The target is a Myb/SANT-like domain-containing protein from the Heliantheae alliance.

Target sequence: METQVDLARGPGKNKRKWNNIEDEKLVAAMLDVLNSGSNYKSDNGFKPGFYNAVEQQLAKALPEAGIKAKPHIESRIKTMKSDWSAVHDMLAWNNTSGFGWDHNNDMLDAPQPVWQAYIQVHKNASKWRGKKFPHYWDLCNRLNIISLRAVVVCDRILL

Starting minibinder sequence: SPEDESKLLMEALKARLGRQRAALEELERNAGKYSPEEFERRRKKIKRRIEAIIQNMEEVAAANQ

Predicted complex (target, then binder):
């Protein structure tokens, strides 16, 4: 009874759940691949072979997890990039005022009026109120082509 | 100007590198506060950050040639 294809729901149908340990190991594997000097980055994403290289690195830390480059790693990295962009845009909003970072909880921090003003225009941002994203800064390092503006925003949250 | 932005970017990366090197030294001074496994996890994380920053600096320098 596998013949029904829900094209409207296709991308989320087979999504693997990732726990915090797996996410931490994934970020480490991504950095190891990107730091190797191999040119896997492109203007709009990653070049062919990147996800397979990440799978090989991740298997060293999680050999029994059954995590595959496609669909698991590709899907999770796309989610992490989307989440990073949302958090980054909030930190960049009004340049340096408004959103900050709660280092104890690894999440966005702001007074209630700041949250209300941002969410009024960006309703999907409400999900970040009280939600951890511990990988924000590590993803700043290699996720995108490096720029001064991005470094300034990202480094606001360093201790 | 493009030259000013590139210089400021390199300065920011050098500052970022310095902070991570200091964090590594601090972790090593406080090694006794962690189990061996947790200490190595934290140490590897900082070392990955340092390697990423150095790679970024090399890419910025190459772009200025």
């Amino acid at each position: 009874m596998e013949t029904q294809v829900d094209l409207a729901r296709g991308p989320g149908k087979n999504k693997r759940k990732w726990n915090n340990i797996e996410d931490e190991k994934l970020v480490a594997a991504m950095l190891d691949v990107l730091n190797s000097g191999s040119n896997y980055k492109s203007d709009n994403g990653f070049k062919p072979g990147f996800y397979n290289a990440v799978e090989q690195q991740l298997a060293k830390a999680l050999p029994e997890a059954g995590i595959k480059a496609k669909p698991h790693i590709e899907s999770r990295i796309k989610t992490m990039k989307s989440d990073w962009s949302a958090v980054h845009d909030m930190l960049a909003w009004n340049n340096t005022s408004g959103f900050g970072w709660d280092h104890n909880n690894d999440m966005l921090d702001a007074p209630q009026p700041v949250w209300q003003a941002y969410i009024q225009v960006h309703k999907n941002a409400s999900k970040w109120r009280g939600k951890k994203f511990p990988h924000y800064w590590d993803l700043c390092n290699r996720l995108n082509i490096i720029s001064l503006r991005a470094v300034v925003v990202c480094d606001r949250i360093l201790l | 100007s493009p030259e000013d932005e590139s210089k400021l970017l390199m300065e920011a990366l050098k500052a970022r590198l310095g902070r991570q090197r200091a964090a590594l030294e601090e972790l090593e001074r406080n090694a006794g506060k962690y189990s061996p496994e947790e200490f190595e996890r934290r140490r590897k994380k900082i070392k990955r950050r340092i390697e990423a920053i150095i790679q970024n600096m090399e890419e910025v320098a190459a772009a200025n040639q």

All structures and changes in binding described here are computed, not measured.

The first design carries A52E, and predicted binding is greatly reduced. In the parent, A52 lies in the binder's second helix and packs against N141 and R142 of the target. Glutamate might seem a natural partner for that arginine, but the variant cannot be placed on the target with confidence. The site probably has too little room for a long, charged side chain.

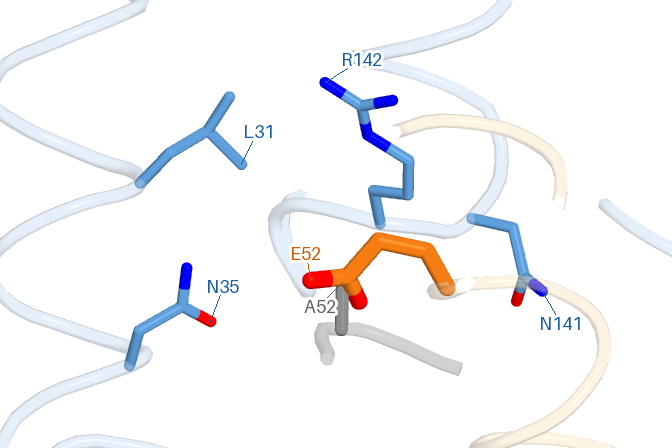
A52E beside target residues L31, N35, N141 and R142, with the old side chain in gray, the new one in orange and the target's residues in blue. The close-ups each come from a single predicted structure, whose polar contacts are dashed; a bond that most other predictions lack is treated as absent in the text.

I53L, at the next position, is predicted to impair binding severely. The parent's isoleucine only grazes target W137 and N141, yet the leucine design has no reliable bound structure. Such light contacts do not explain so large a loss from simply moving a branch in the side chain.

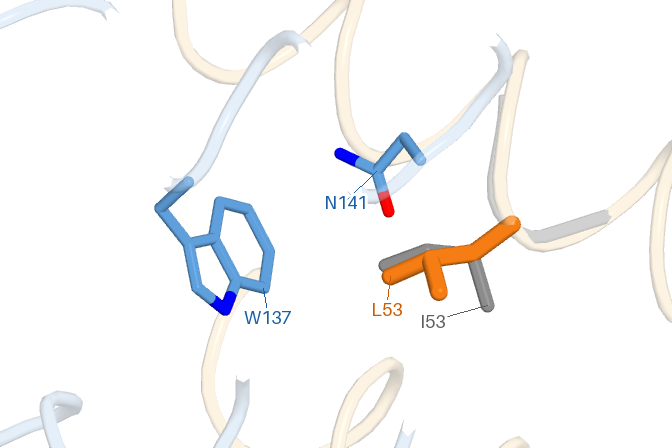
I53L laid onto the parent's pose, with target W137 and N141.

With L9A, in the first helix, predicted binding falls sharply. L9 rests on a largely hydrophobic patch formed by target I146, S147, L148 and V151. Alanine's methyl group is presumably too short to cover this surface, and no convincing complex emerges.

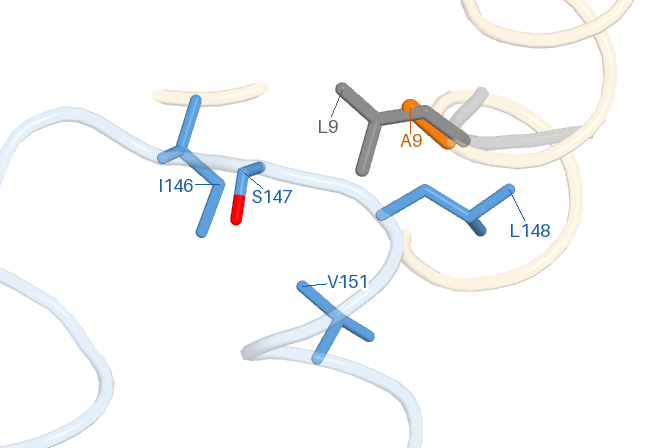
L9A superimposed on the parent's pose, with target I146, S147, L148 and V151.

The next design combines E5K, L8F and R19K, and its predicted binding is much reduced. In the parent's first helix, E5 and L8 pack against target L148, while R19 forms a salt bridge with target D155. The substitutions reverse a charge, add an aromatic ring and shorten a basic side chain. The variant's placement is uncertain, and the loss cannot be assigned to any one of them.

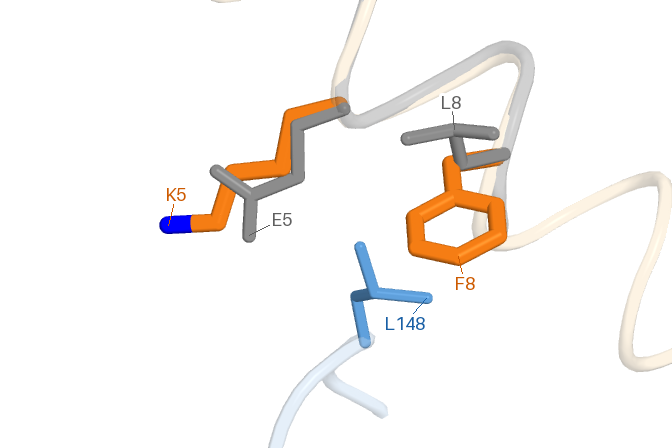
L8F and E5K laid onto the parent's pose, beside target L148.

R48H is predicted to impair binding heavily. From the second helix, R48 lies along target A28, L31 and D32, forms a salt bridge with D32, and uses its backbone to hydrogen-bond to target N35. Histidine is shorter and mostly uncharged, so it probably supplies neither the extended packing nor the ion pair. No dependable binding position is found.

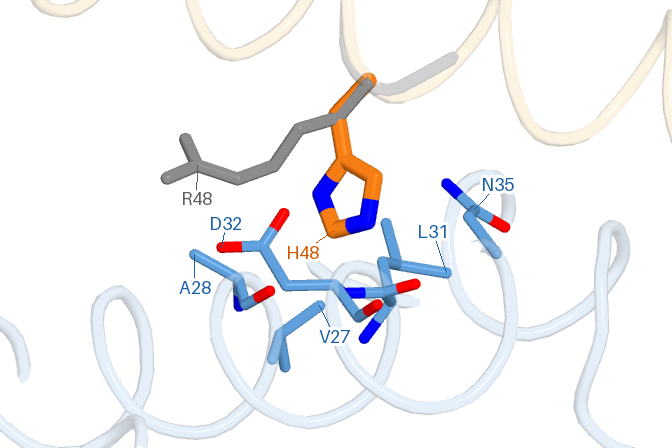
R48H overlaid on the parent's pose, with target V27, A28, L31, D32 and N35.

Predicted binding also drops steeply with R16A. This first-helix arginine packs against target W137 and V151, hydrogen-bonds to N141 and pairs with D155, whereas alanine merely rests against D155. The interface shifts: binder L13, R49 and I53 pick up packing contacts, while E5, L9 and Q20 give some up. The gains apparently cannot replace the reach and polar bonds of the arginine.

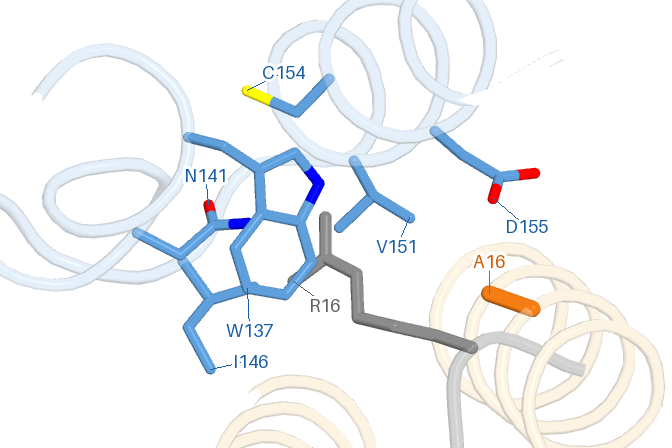
R16A with target W137, N141, I146, V151, C154 and D155.

R49A reduces predicted binding. In the parent, R49 extends from the second helix to pack against target W137 and D138 and form a salt bridge with D138. Alanine only brushes W137 and target N141. Binder R19 gains a contact with target L159 and binder R16 loses one with V151, but the missing packing and charge pair at position 49 are the likeliest cause.

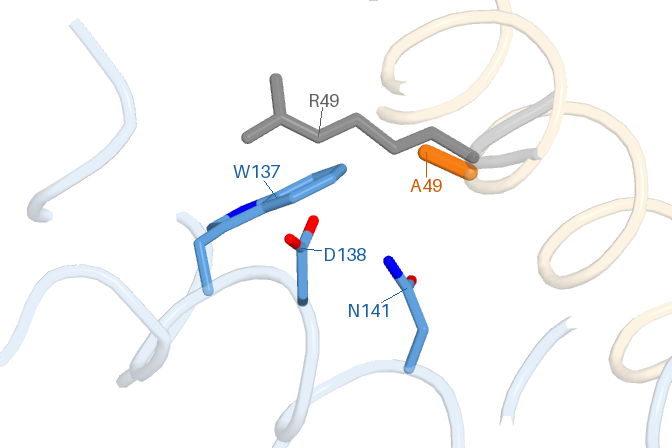
R49A with target W137, D138 and N141.

With E51K, predicted binding is improved. E51, in the second helix, packs against target N35 but holds its negative charge close to that of target D32. Lysine keeps the N35 contact and forms no new salt bridge, so the benefit probably comes from relieving repulsion. This design becomes the parent.

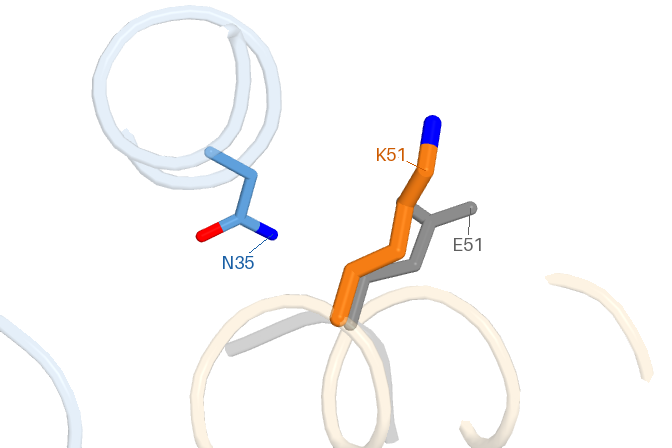
E51K beside target N35.

R16Q is predicted to impair binding. Glutamine makes only glancing contact with target W137, V151 and D155, giving up the arginine's salt bridge to D155 and hydrogen bond to N141. Binder L13 and I53 gain packing, but other contacts go, including the salt bridge from binder K45 to target D138. In these surroundings, a shorter, neutral side chain seems unable to do the arginine's work.

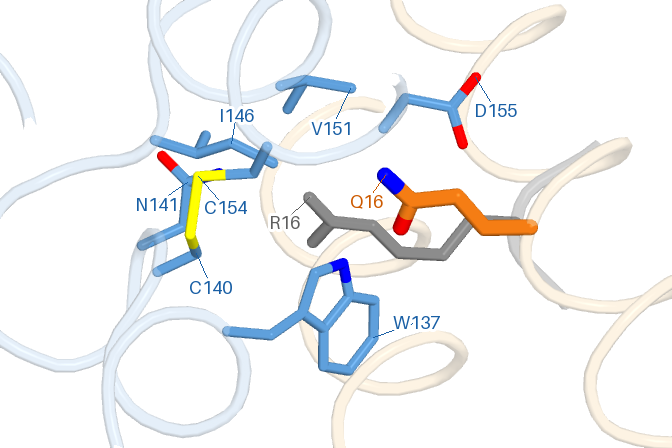
R16Q with target W137, C140, N141, I146, V151, C154 and D155.

For L9V, predicted binding is greatly reduced. Valine is hydrophobic, like the leucine that covers target I146, S147, L148 and V151, but it is shorter and branches nearer the backbone. As with alanine, the complex is no longer modelled with confidence, suggesting that this patch needs leucine's reach as well as its nonpolar character.

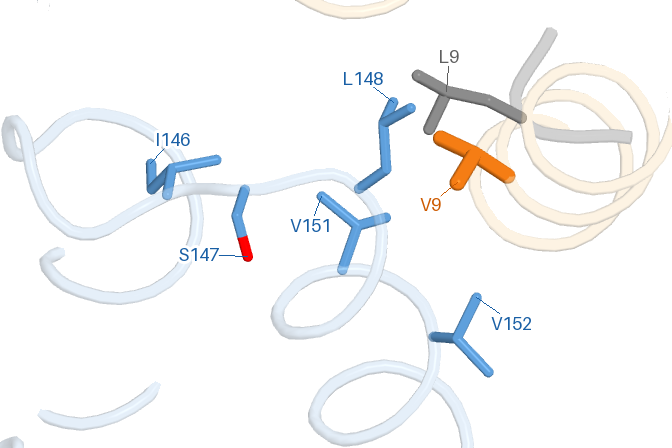
L9V with target I146, S147, L148, V151 and V152.

N56L brings a large loss of predicted binding. N56, in the second helix, hydrogen-bonds to target R142 and the backbone of target N141, and packs against I146. Leucine is of similar size, but its side chain cannot form hydrogen bonds and would probably leave those polar groups without a partner. The variant has no well-defined position on the target.

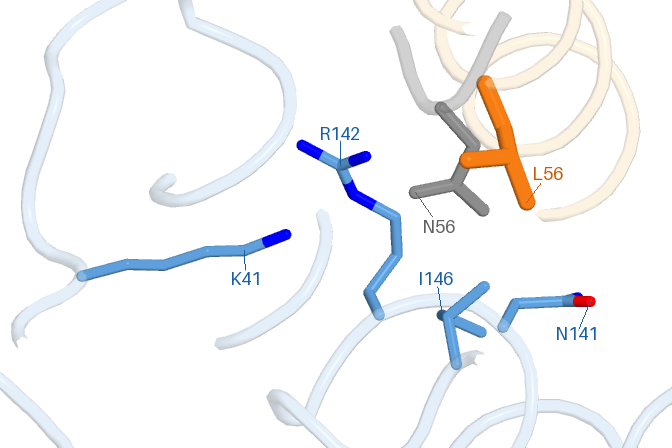
N56L with target K41, N141, R142 and I146.

Together, A12G, R16H and A52N are predicted to impair binding severely, leaving no trustworthy complex. In the parent, first-helix A12 lightly touches target L148 and V151, R16 bonds to target N141 and D155, and A52 sits against N141 and R142. Glycine may loosen the helix, histidine may fall short of the arginine's partners, and asparagine may crowd its site. This design cannot separate those possibilities.

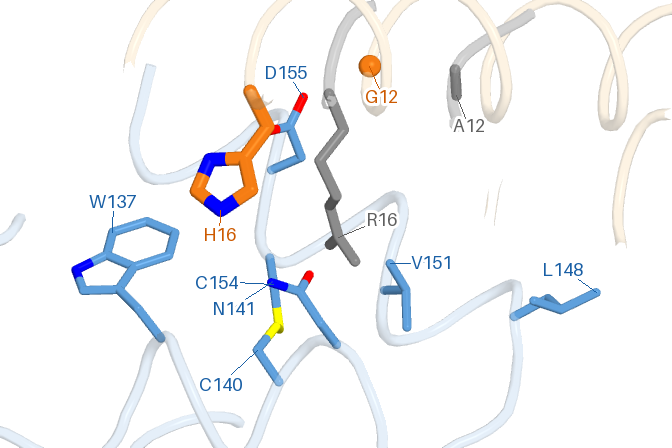
R16H and A12G with target W137, C140, N141, L148, V151, C154 and D155.

K45R sharply reduces predicted binding. The second-helix lysine forms a salt bridge with target D138, which arginine could in principle preserve, yet the variant finds no convincing placement. The bulkier guanidinium group may fit poorly, but the contacts offer no clear explanation.

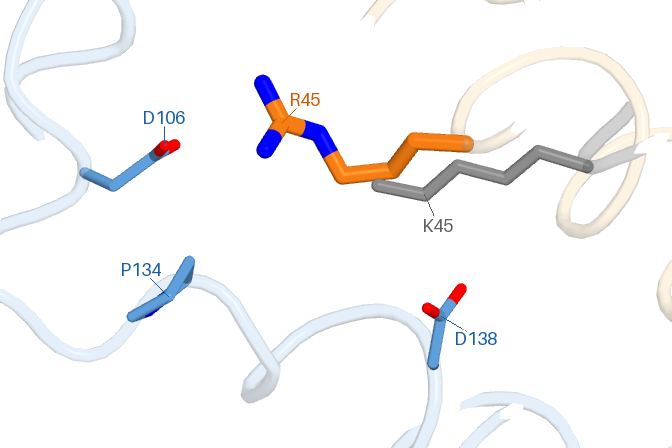
K45R with target D106, P134 and D138.

With E59D, predicted binding is again much reduced. In the current parent, E59 reaches from the second helix to form salt bridges with target K41 and R142. Aspartate makes neither and only skims target I146, while binder E5 and R16 lose packing as well. The charge is the same, so the missing methylene group probably leaves it too far from its partners.

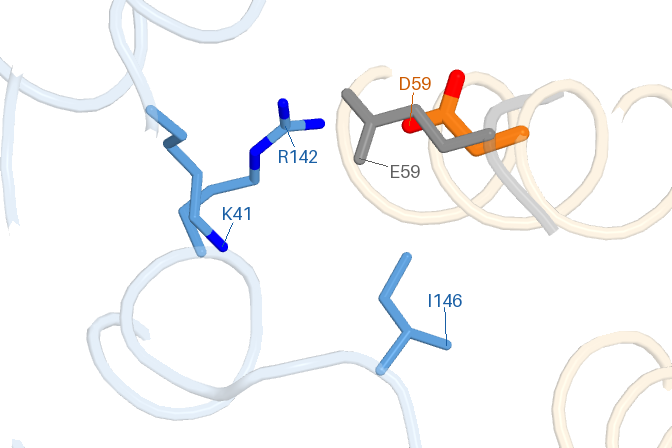
E59D with target K41, R142 and I146.

A52G is predicted to improve binding. Where alanine packs against target N141 and R142, glycine only grazes them and N35. Binder R49 gains a backbone hydrogen bond to N141, and binder N56 also gains a hydrogen bond to that residue, although L9 and R48 lose some packing. Removing the methyl group may let the helix settle closer to N141, in keeping with the loss seen for glutamate. This design, carrying E51K and A52G, is the new parent.

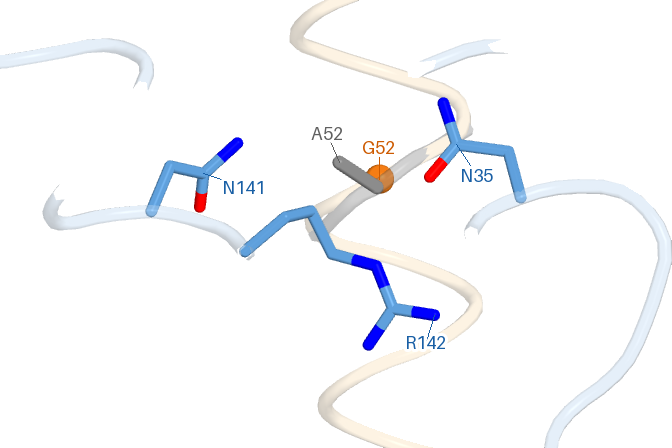
A52G with target N35, N141 and R142.

Adding A12I, R16Q and K44A improves predicted binding. Whereas A12 scarcely meets the target, I12 packs against V151 and D155. Q16 gives up the arginine's contacts with target W137, V151 and N141, and instead hydrogen-bonds to D155 and packs against L158. Position 44, in the second helix, has no lasting target contact with either side chain. Elsewhere, binder R19 gains a hydrogen bond to the backbone of L158, and L9 and R48 recover packing, while the K45 salt bridge and R49 backbone bond disappear.

R16Q alone impairs predicted binding in an earlier parent, so its effect may depend on its neighbors. Isoleucine could be filling space that the arginine vacates beside V151, but no design isolates its contribution. All three substitutions pass into the next parent.

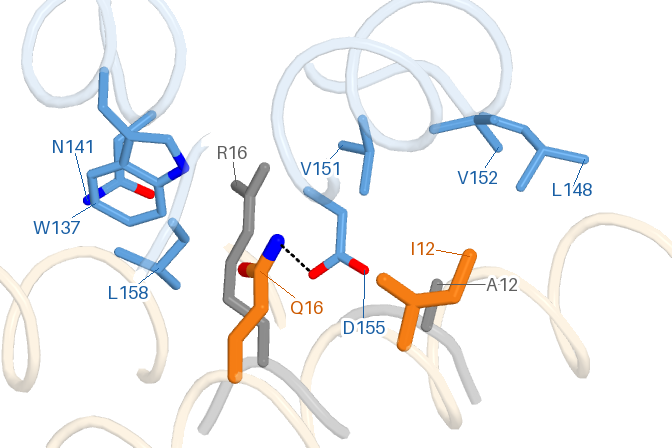
R16Q and A12I with target W137, N141, L148, V151, V152, D155 and L158.

R49F is predicted to impair binding greatly. Phenylalanine packs against target W137, N141 and L158 but cannot keep the salt bridge with D138. Although binder K45 regains its own bridge to D138, binder Q16 and R19 lose their contacts with L158, and I53 loses W137. Both replacements for R49 remove its charge, which probably matters, and the ring may also displace neighboring side chains.

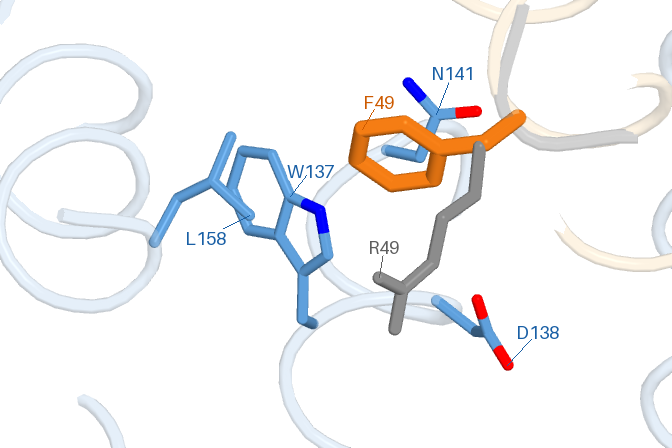
R49F with target W137, D138, N141 and L158.

When R19P, K51S and I53N are combined, predicted binding is reduced. Proline packs against target L159 but loses the arginine's salt bridge to D155 and hydrogen bond to the L158 backbone, and it may distort the first helix. S51 only brushes target N35, against which lysine packs. N53 gives up the isoleucine's packing on target W137 for a faint contact with N141. Any of these changes could contribute, and the parent is retained.

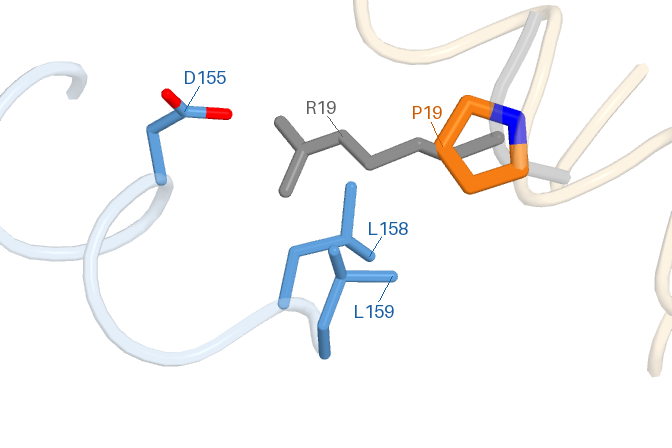
R19P with target D155, L158 and L159.

The best design therefore carries A12I, R16Q, K44A, E51K and A52G. Its predicted binding is greatly improved over the starting design, and its interface is modelled with confidence.

Final sequence: SPEDESKLLMEILKAQLGRQRAALEELERNAGKYSPEEFERRRAKIKRRIKGIIQNMEEVAAANQ

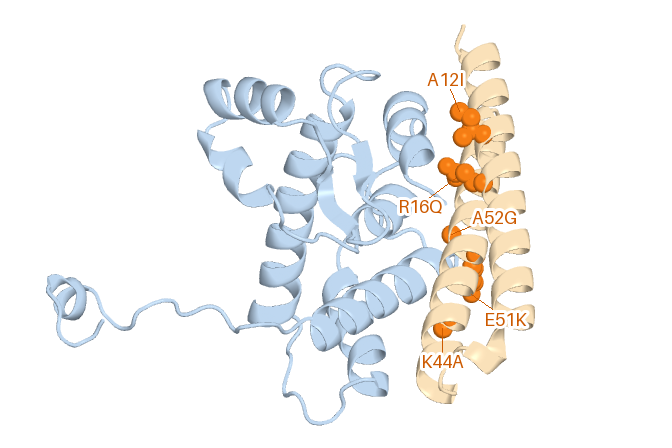
The whole final complex, with the target in pale blue, the binder in pale orange and the side chains that differ from the start as orange spheres.

Against this target, the predictions favor a first helix that covers the hydrophobic patch of I146, L148 and V151, with leucine at binder position 9 rather than anything shorter. Target D155 calls for polar partners, here binder Q16 and R19. Glutamine at 16 is favored only in combination with I12, A44 and G52; without them, arginine does better.

On the second helix, the predictions favor long side chains of complementary charge: R48 for target D32, R49 for target D138, and E59 for target K41 and R142. Binder R41 likewise pairs with target E24, though it is untested. Position 51 is better basic than acidic, position 52 does best with glycine, and position 56 appears to need asparagine's hydrogen bonds to target N141 and R142. The changes to avoid are bulk at 52, negative charge near target D32, and hydrophobic replacements at 49 or 56. Even conservative substitutions deserve caution, since L9V, K45R, I53L and E59D each carry a large predicted cost.